Designing a nanobody against a Roadblock/LAMTOR2 domain-containing protein

The target is a Roadblock/LAMTOR2 domain-containing protein: MDEVLKEILRLEHSKGALVVGRDGLVISSVGMVDLDIDTVGALASSTLGTTEVLGEEAKLGKLDQIILQYKDGIALVQIISDEWILFLMGDRSMNIGMARYVIRKVAPKIVESLTKSF

The starting nanobody, numbered sequentially along its chain: QVQLQESGGGLVQAGGSLRLSCTYSGQTSGIFLNGWFRQAPGKERETVATIGVSTSKTQYADAVKGRFTISRDNAKDTVYLEMNSLKPEDTAVYYCASRFRTEDYSPAPNWGQGTQVTVSS

Predicted starting complex, target first:
Amino acid sequence: MDEVLKEILRLEHSKGALVVGRDGLVISSVGMVDLDIDTVGALASSTLGTTEVLGEEAKLGKLDQIILQYKDGIALVQIISDEWILFLMGDRSMNIGMARYVIRKVAPKIVESLTKSF
Amino acid sequence: QVQLQESGGGLVQAGGSLRLSCTYSGQTSGIFLNGWFRQAPGKERETVATIGVSTSKTQYADAVKGRFTISRDNAKDTVYLEMNSLKPEDTAVYYCASRFRTEDYSPAPNWGQGTQVTVSS
Repeated sequence: MDEVLKEILRLEHSKGALVVGRDGLVISSVGMVDLDIDTVGALASSTLGTTEVLGEEAKLGKLDQIILQYKDGIALVQIISDEWILFLMGDRSMNIGMARYVIRKVAPKIVESLTKSF
Repeated sequence: QVQLQESGGGLVQAGGSLRLSCTYSGQTSGIFLNGWFRQAPGKERETVATIGVSTSKTQYADAVKGRFTISRDNAKDTVYLEMNSLKPEDTAVYYCASRFRTEDYSPAPNWGQGTQVTVSS
């Protein structure tokens, strides 16, 4: 599991990643130095829930991904299964397209690691 | 901290049914996935079914789809496996398991002791 999540951090300018349950439970964490991991995970989950409702009310269909641009960084919140989401953060130089590609490649490996490997 | 105890195994004729129960106790916070696994003689342990704690979404091995049903009763802290239309190839030791998050933010398994299911032809 840690090796799969660490693969994401090979992306240049990435700084941390979390796997979080829909209920806000942080299942796995890499690279989240000097951060309140539980708070960030809970906020990512809450943000996803609110954004899903927005998409439903606006008739945009099922939410796939949230991209957040801040003054000093970029975060992505990606649905990876019915149960789990992936939170990825990096500095402003992180390439969003490459981040989305890496997430798409790694997400199935994360789900398999949680469900089939013990 | 979490203890899992299986029950309900036994000997049954082909075409028959059994219900397995897994009662969990102790500190259950941090559990994010429950499942049933099985190991036949001379084979590796394999996933039979899982159920997510957040959404109660289920997943099944192809070999048991349509015949087995996993469910959870939160009031009783119990996970069930209903096994119908049993076949001799379902003969195995069945294990319940949970996945939980450690304090180091890493997923870890917890296993029951197993219960034997034998399906005679």

Every structure and binding outcome here comes from computation, and none has been measured.

The binder's Pro107, in CDR3, rests against the target's Met1 and Leu114. Does P107V weaken the interaction? Yes, it is predicted to. Valine still reaches Leu114 but loses Met1, which suggests that the proline ring supplies both packing and a useful loop shape.

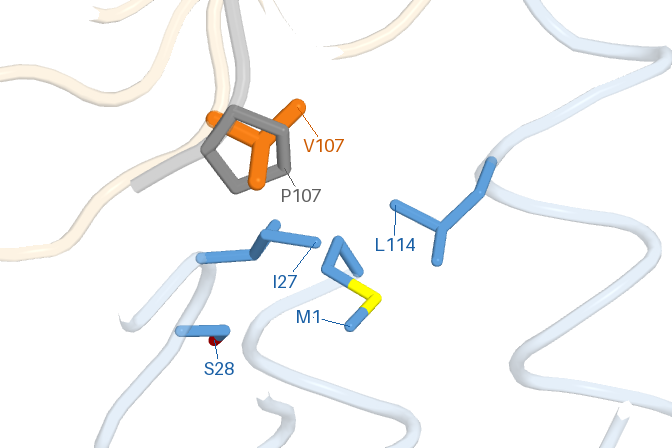
P107V near the target's Met1 and Leu114, with the old side chain in gray, the new one in orange and target residues in blue. These views use one predicted model apiece and draw its polar contacts as dashes; the text counts only contacts that most of the models share.

In CDR2, Gly52 only grazes the target's Glu83. Any binding benefit from G52Q? None: it is a predicted liability. Glutamine lies against Glu83, but the binder's Ser54 and Thr55 lose their hydrogen bonds to that residue, probably a poor exchange.

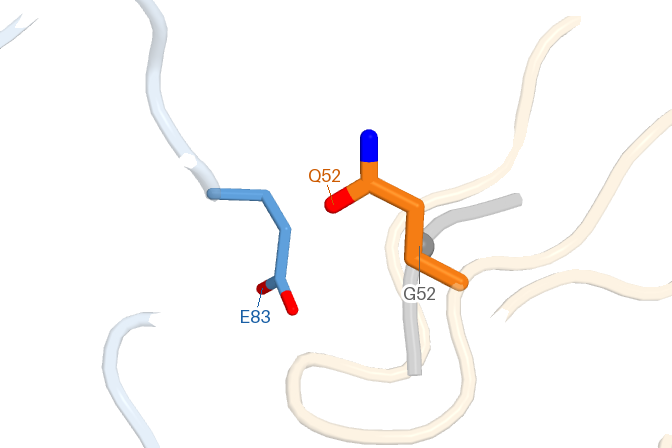
G52Q beside the target's Glu83.

Phe32, in CDR1, nestles against the target's Ile27, Trp84 and Leu114, and Thr55, in CDR2, hydrogen-bonds to its Glu83. Arg101, in CDR3, meets the target's Ile27, hydrogen-bonds to its Val26 backbone and forms a salt bridge with its Asp38. What is the verdict on F32M/T55R/R101G? Severely detrimental in the prediction. The mutant cannot be placed reliably on the target. Lost aromatic packing and charge pairing are plausible causes, but the swaps cannot be judged separately.

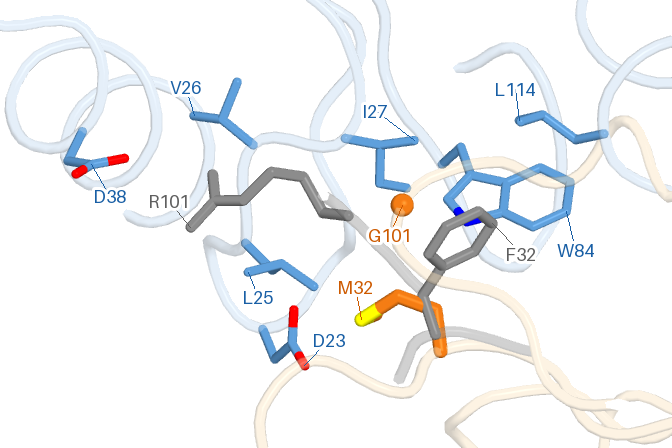
F32M and R101G laid onto the earlier pose, near the target's Ile27, Asp38 and Trp84.

Gly30, in CDR1, brushes the target's Leu25. Is the interaction likely to be reinforced by G30L? Yes, reinforcement is predicted, and this mutant becomes the running best. The contacts do not explain why: leucine also only brushes Leu25, and the binder's Arg99 loses its hydrogen bond to the target's Ser117 backbone.

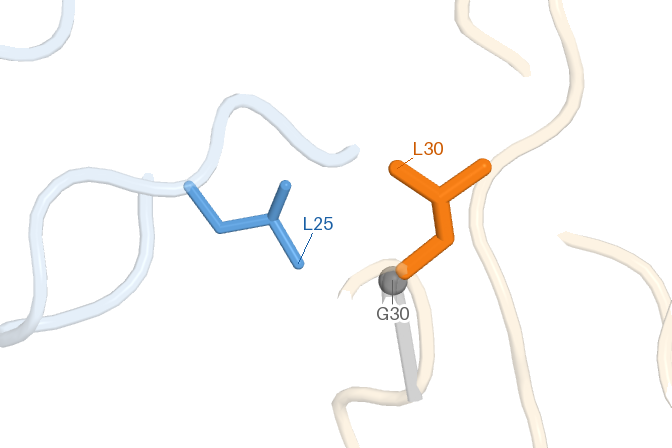
G30L beside the target's Leu25.

Pro109, in CDR3, sits against the target's Phe118. Were the binder to carry P109V, how would it fare against the running best? It is expected to do better, so the swap is kept. Valine meets the same ring. Its branched shape or freer backbone may fit more comfortably, though it finds no new partner.

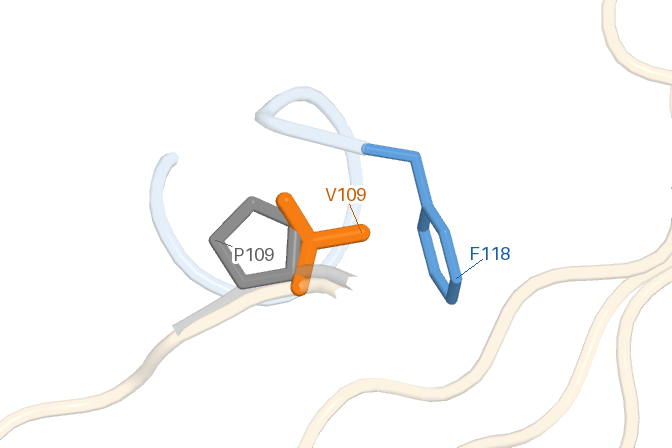
P109V beside the target's Phe118.

Leu33, in CDR1, now touches the target's Thr115 and Phe118. In CDR2, Gly52 skims the target's Glu83 and Lys57 forms a salt bridge with its Asp82. Does L33R/G52F/K57R weaken the interaction? No, the modelled interaction tightens, and all three swaps carry forward. Arg33 stays against Phe118 and hydrogen-bonds to the target's backbone at Leu114 and Thr115. Phe52 covers the target's Glu83, Trp84 and Thr115, while Arg57 pairs with Glu83. Together these gains seem to outweigh the hydrogen bonds that the binder's Ser54 loses to the target's Asp23 and Glu83.

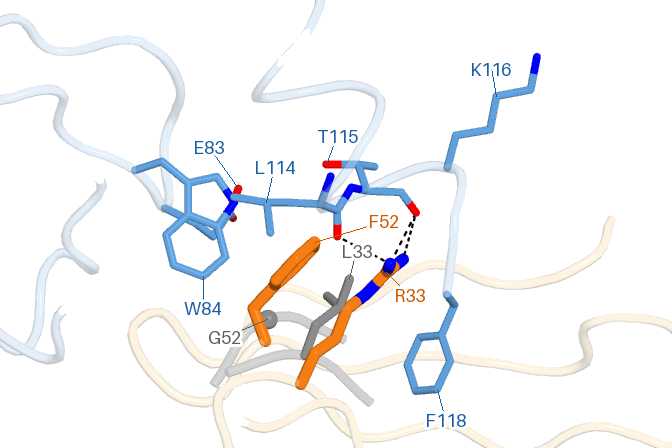
L33R and G52F among the target's Glu83, Trp84, Leu114, Thr115 and Phe118.

The binder's Leu30 grazes the target's Leu25. In CDR3, Ser106 just reaches the target's Asp2 and Ile27, and Val109 leans on its Phe118. Any benefit from L30R/S106E/V109L? No predicted benefit and no harm, so the running best stands. Arg30 and Leu109 keep their predecessors' contacts. Glu106 presses against Asp2, where repulsion between like charges may offset the added packing.

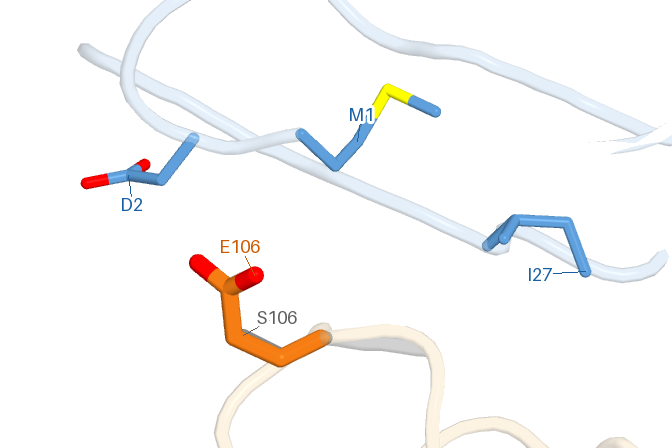
S106E near the target's Met1, Asp2 and Ile27.

The binder's Phe32 still spans the target's Ile27, Trp84 and Leu114. What is the verdict on F32I? Strongly detrimental, as computed. Isoleucine keeps Ile27 and Trp84 but misses Leu114. The binder also loses the hydrogen bond from its Thr55 to the target's Glu83, and the contact of its Pro107 with Ile27. A smaller, branched side chain apparently cannot fill this hydrophobic patch as the ring does.

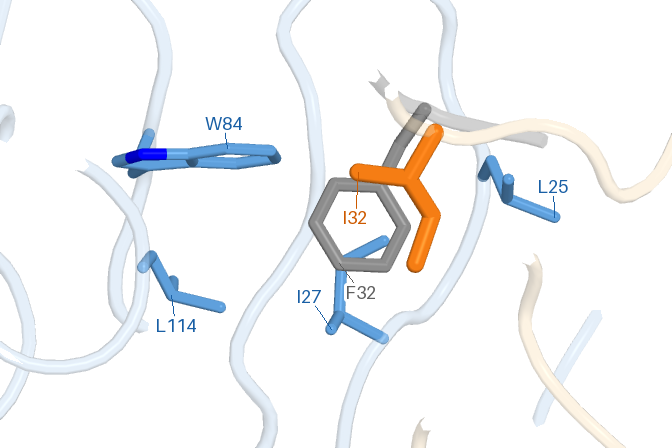
F32I among the target's Ile27, Trp84 and Leu114.

The binder's Arg33 and Arg99 both lie against the target's Phe118 and hydrogen-bond to its backbone, the former at Leu114 and Thr115, the latter at Ser113. Ser54, in CDR2, touches the target's Asp23. Is R33D/S54K/R99S likely to reinforce the interaction? No, it is predicted to undermine it badly, and no trustworthy bound arrangement emerges. Backbone carbonyls near the end of a helix suit long, positive hydrogen-bond donors, so losing the arginines may be responsible, although Lys54 could contribute.

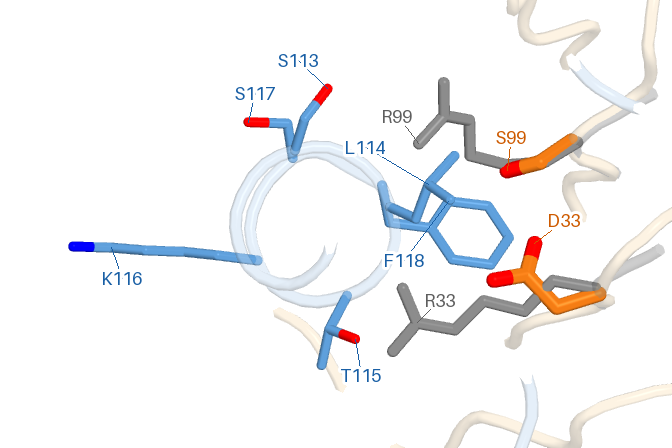
R33D and R99S laid onto the earlier pose, along the target's Ser113 through Phe118.

The binder's Leu30 skims the target's Leu25, while in CDR2, Phe52 covers the target's Glu83, Trp84 and Thr115 and Arg57 pairs with that glutamate. How would a binder carrying L30G/F52G/R57K, which restores the starting residues there, fare? Far worse than the running best, by prediction. Gly30 has no lasting contact, Gly52 scarcely reaches Glu83, and Lys57 pairs with the target's Asp82 again.

Other contacts appear: the binder's Arg33 forms a salt bridge with Glu83, and its Thr47 and Thr50 hydrogen-bond to the target's backbone. They seem unable to compensate, implying that at least one of the removed side chains matters, perhaps the broadly packed Phe52.

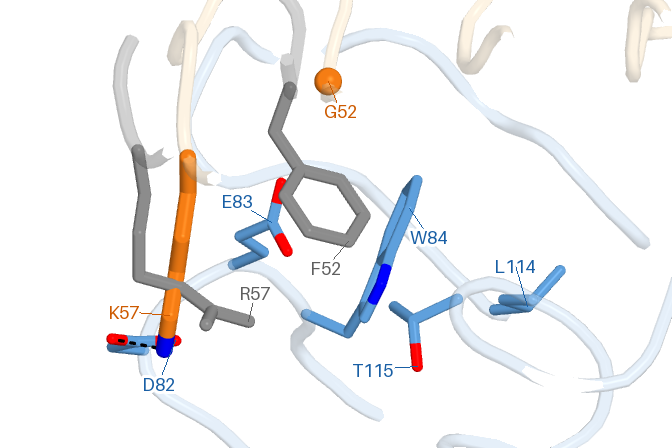
R57K and F52G near the target's Asp82, Glu83, Trp84 and Thr115.

Consider the binder's Leu30 alone, in glancing contact with the target's Leu25. Any binding benefit from L30H? Neither benefit nor harm is predicted, and leucine stays. Histidine touches Leu25 just as lightly, which suggests a peripheral position tolerant of different side chains.

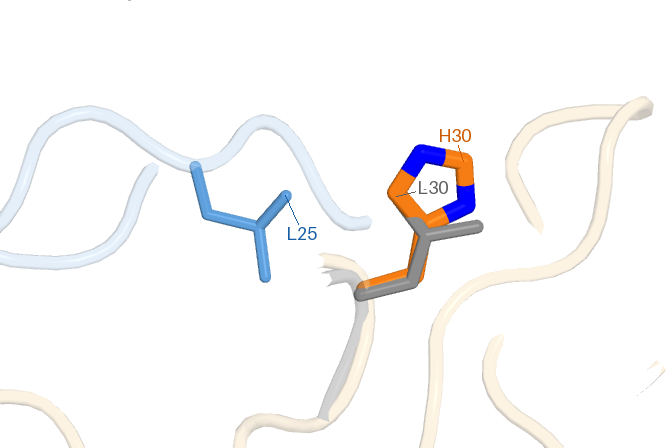
L30H beside the target's Leu25.

Return to the binder's Phe32, set against the target's Ile27, Trp84 and Leu114. The verdict on F32L? Highly detrimental to predicted binding. The mutant has no dependable placement from which to read contacts. Leucine and isoleucine are both hydrophobic, so the patch probably needs the size and flat face of the ring as well.

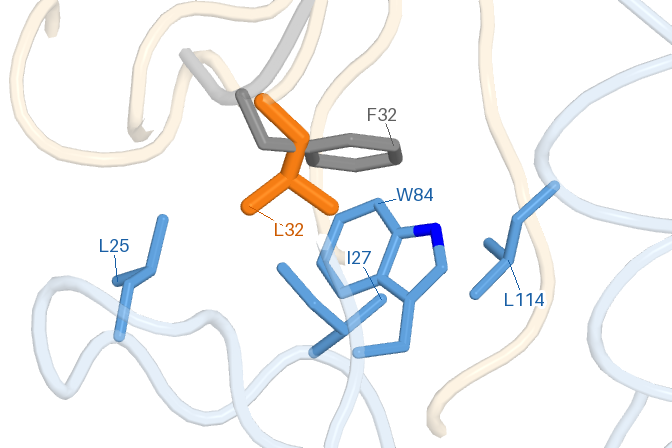
F32L laid onto the earlier pose, among the target's Ile27, Trp84 and Leu114.

The binder's Phe52 lies across the target's Glu83, Trp84 and Thr115. Is the interaction likely to be reinforced by F52R? No, it is expected to be undermined. Arg52 forms a salt bridge with Glu83, as the binder's Arg33 now does too, but gives up Trp84 and Thr115. Among other shifts, the binder's Phe32 slips off the target's Leu114 and its Thr55 stops hydrogen-bonding to Glu83. Broad aromatic packing appears to be worth more here than extra charge pairing.

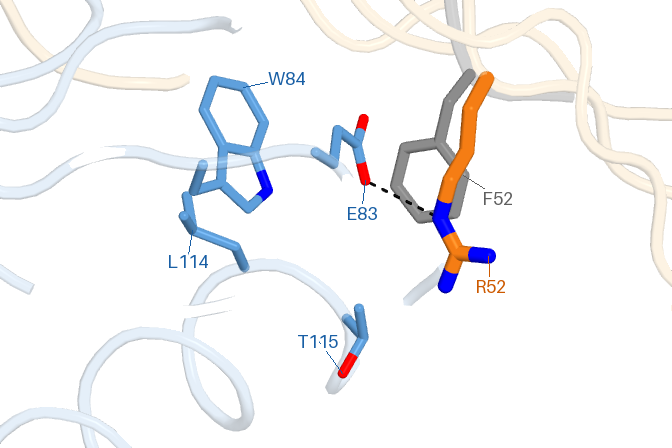
F52R among the target's Glu83, Trp84 and Thr115.

Tyr105, in CDR3, spreads over the target's Val26, Ser28, Ser29, Ile37 and Asp38, and hydrogen-bonds to that aspartate. Were the binder to carry Y105E, how would it fare? It is predicted to fall far below the running best. Glutamate manages only contact with Ile37 and a backbone hydrogen bond with Ser29. The likely costs are the lost ring and a negative charge brought near Asp38.

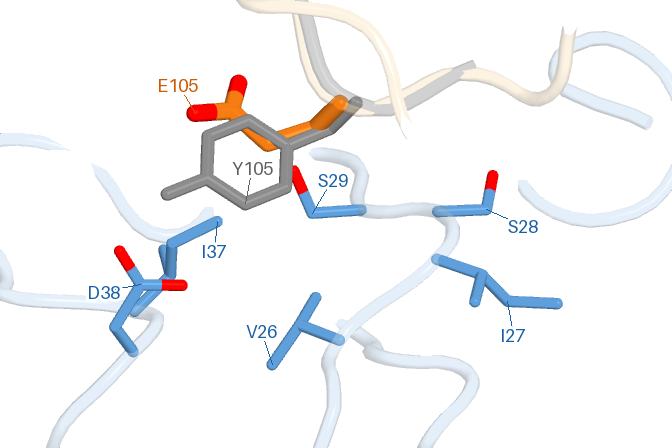
Y105E among the target's Val26, Ser28, Ser29, Ile37 and Asp38.

In CDR1, Phe32 occupies the target's hydrophobic patch around Trp84, and Gly35 just reaches its Phe118. Arg101, in CDR3, engages the target's Val26, Ile27 and Asp38. Does F32L/G35L/R101D weaken the interaction? Yes, a large weakening is predicted, with no convincing docked structure. F32L is already very costly alone, and Asp101 might repel Asp38. The effect of Leu35 cannot be separated out.

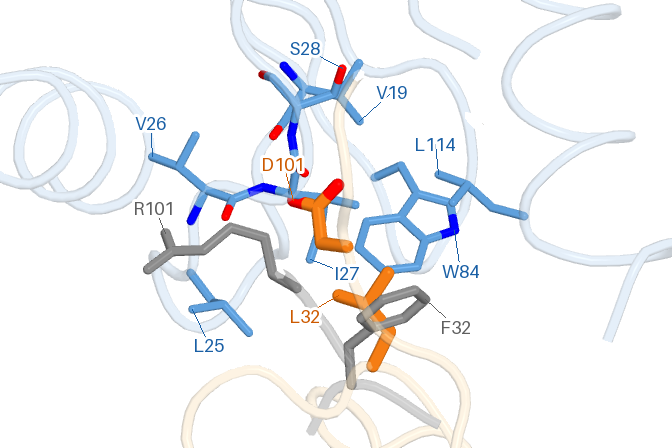
F32L and R101D laid onto the earlier pose, near the target's Val26, Ile27, Trp84 and Leu114.

The binder's Arg101 runs along the target's Val26 and Ile27, hydrogen-bonds to the Val26 backbone and forms a salt bridge with the target's Asp38. Any benefit from R101M? None: it is a major predicted liability, and the binder's position becomes uncertain. Methionine is long and flexible but offers neither a positive charge nor a side-chain hydrogen-bond donor, so arginine's polar tip probably matters.

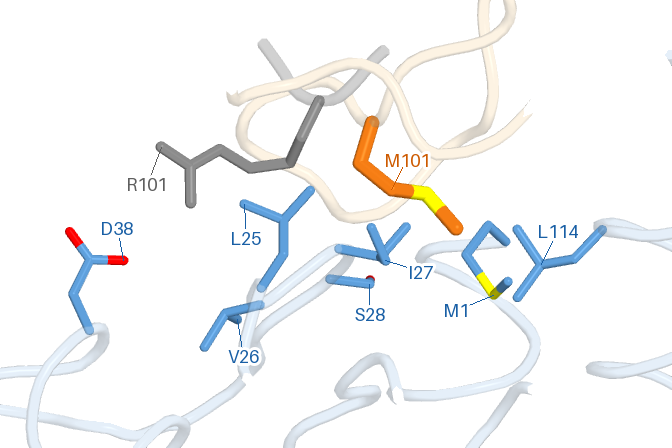
R101M laid onto the earlier pose, near the target's Val26, Ile27 and Asp38.

The best design overall carries G30L/L33R/G52F/K57R/P109V and is predicted to bind far better than the start: QVQLQESGGGLVQAGGSLRLSCTYSGQTSLIFRNGWFRQAPGKERETVATIFVSTSRTQYADAVKGRFTISRDNAKDTVYLEMNSLKPEDTAVYYCASRFRTEDYSPAVNWGQGTQVTVSS

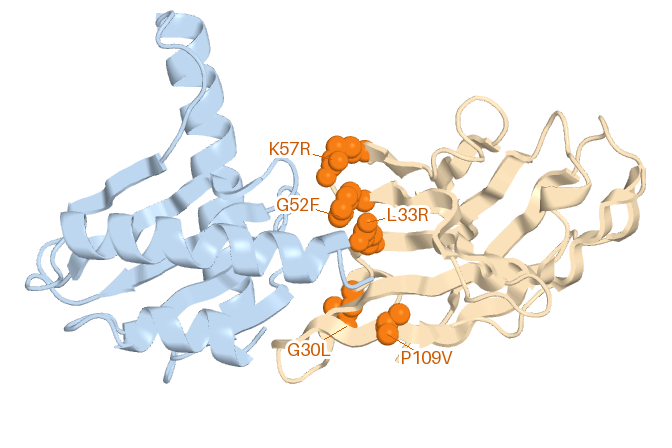
The final complex, with the target in pale blue, the binder in pale orange and side chains that differ from the start as orange spheres.

So what does this target want? The predictions favor aromatic rings on the binder: Phe32 for the target's Ile27, Trp84 and Leu114, Phe52 for its Glu83, Trp84 and Thr115, and Tyr105 for the surface around its Ser29 and Asp38. They also favor the binder's Arg101 opposite that aspartate. Less certainly, since they are changed only in groups, they favor its Arg33 and Arg99 against the target's backbone from Ser113 to Thr115, and its Arg57 beside Glu83.

On the binder, proline is preferred to valine at 107, while valine is preferred to proline at 109, where it joins Phe37, Thr50 and Ala97 around the target's Phe118. Position 30 does better with leucine than glycine but is otherwise tolerant of the residues tried. The predictions argue against smaller aliphatic side chains at 32, glutamine or arginine at 52, an acid at 105 and loss of the arginine at 101, and they suggest that a new salt bridge need not repay the packing it displaces.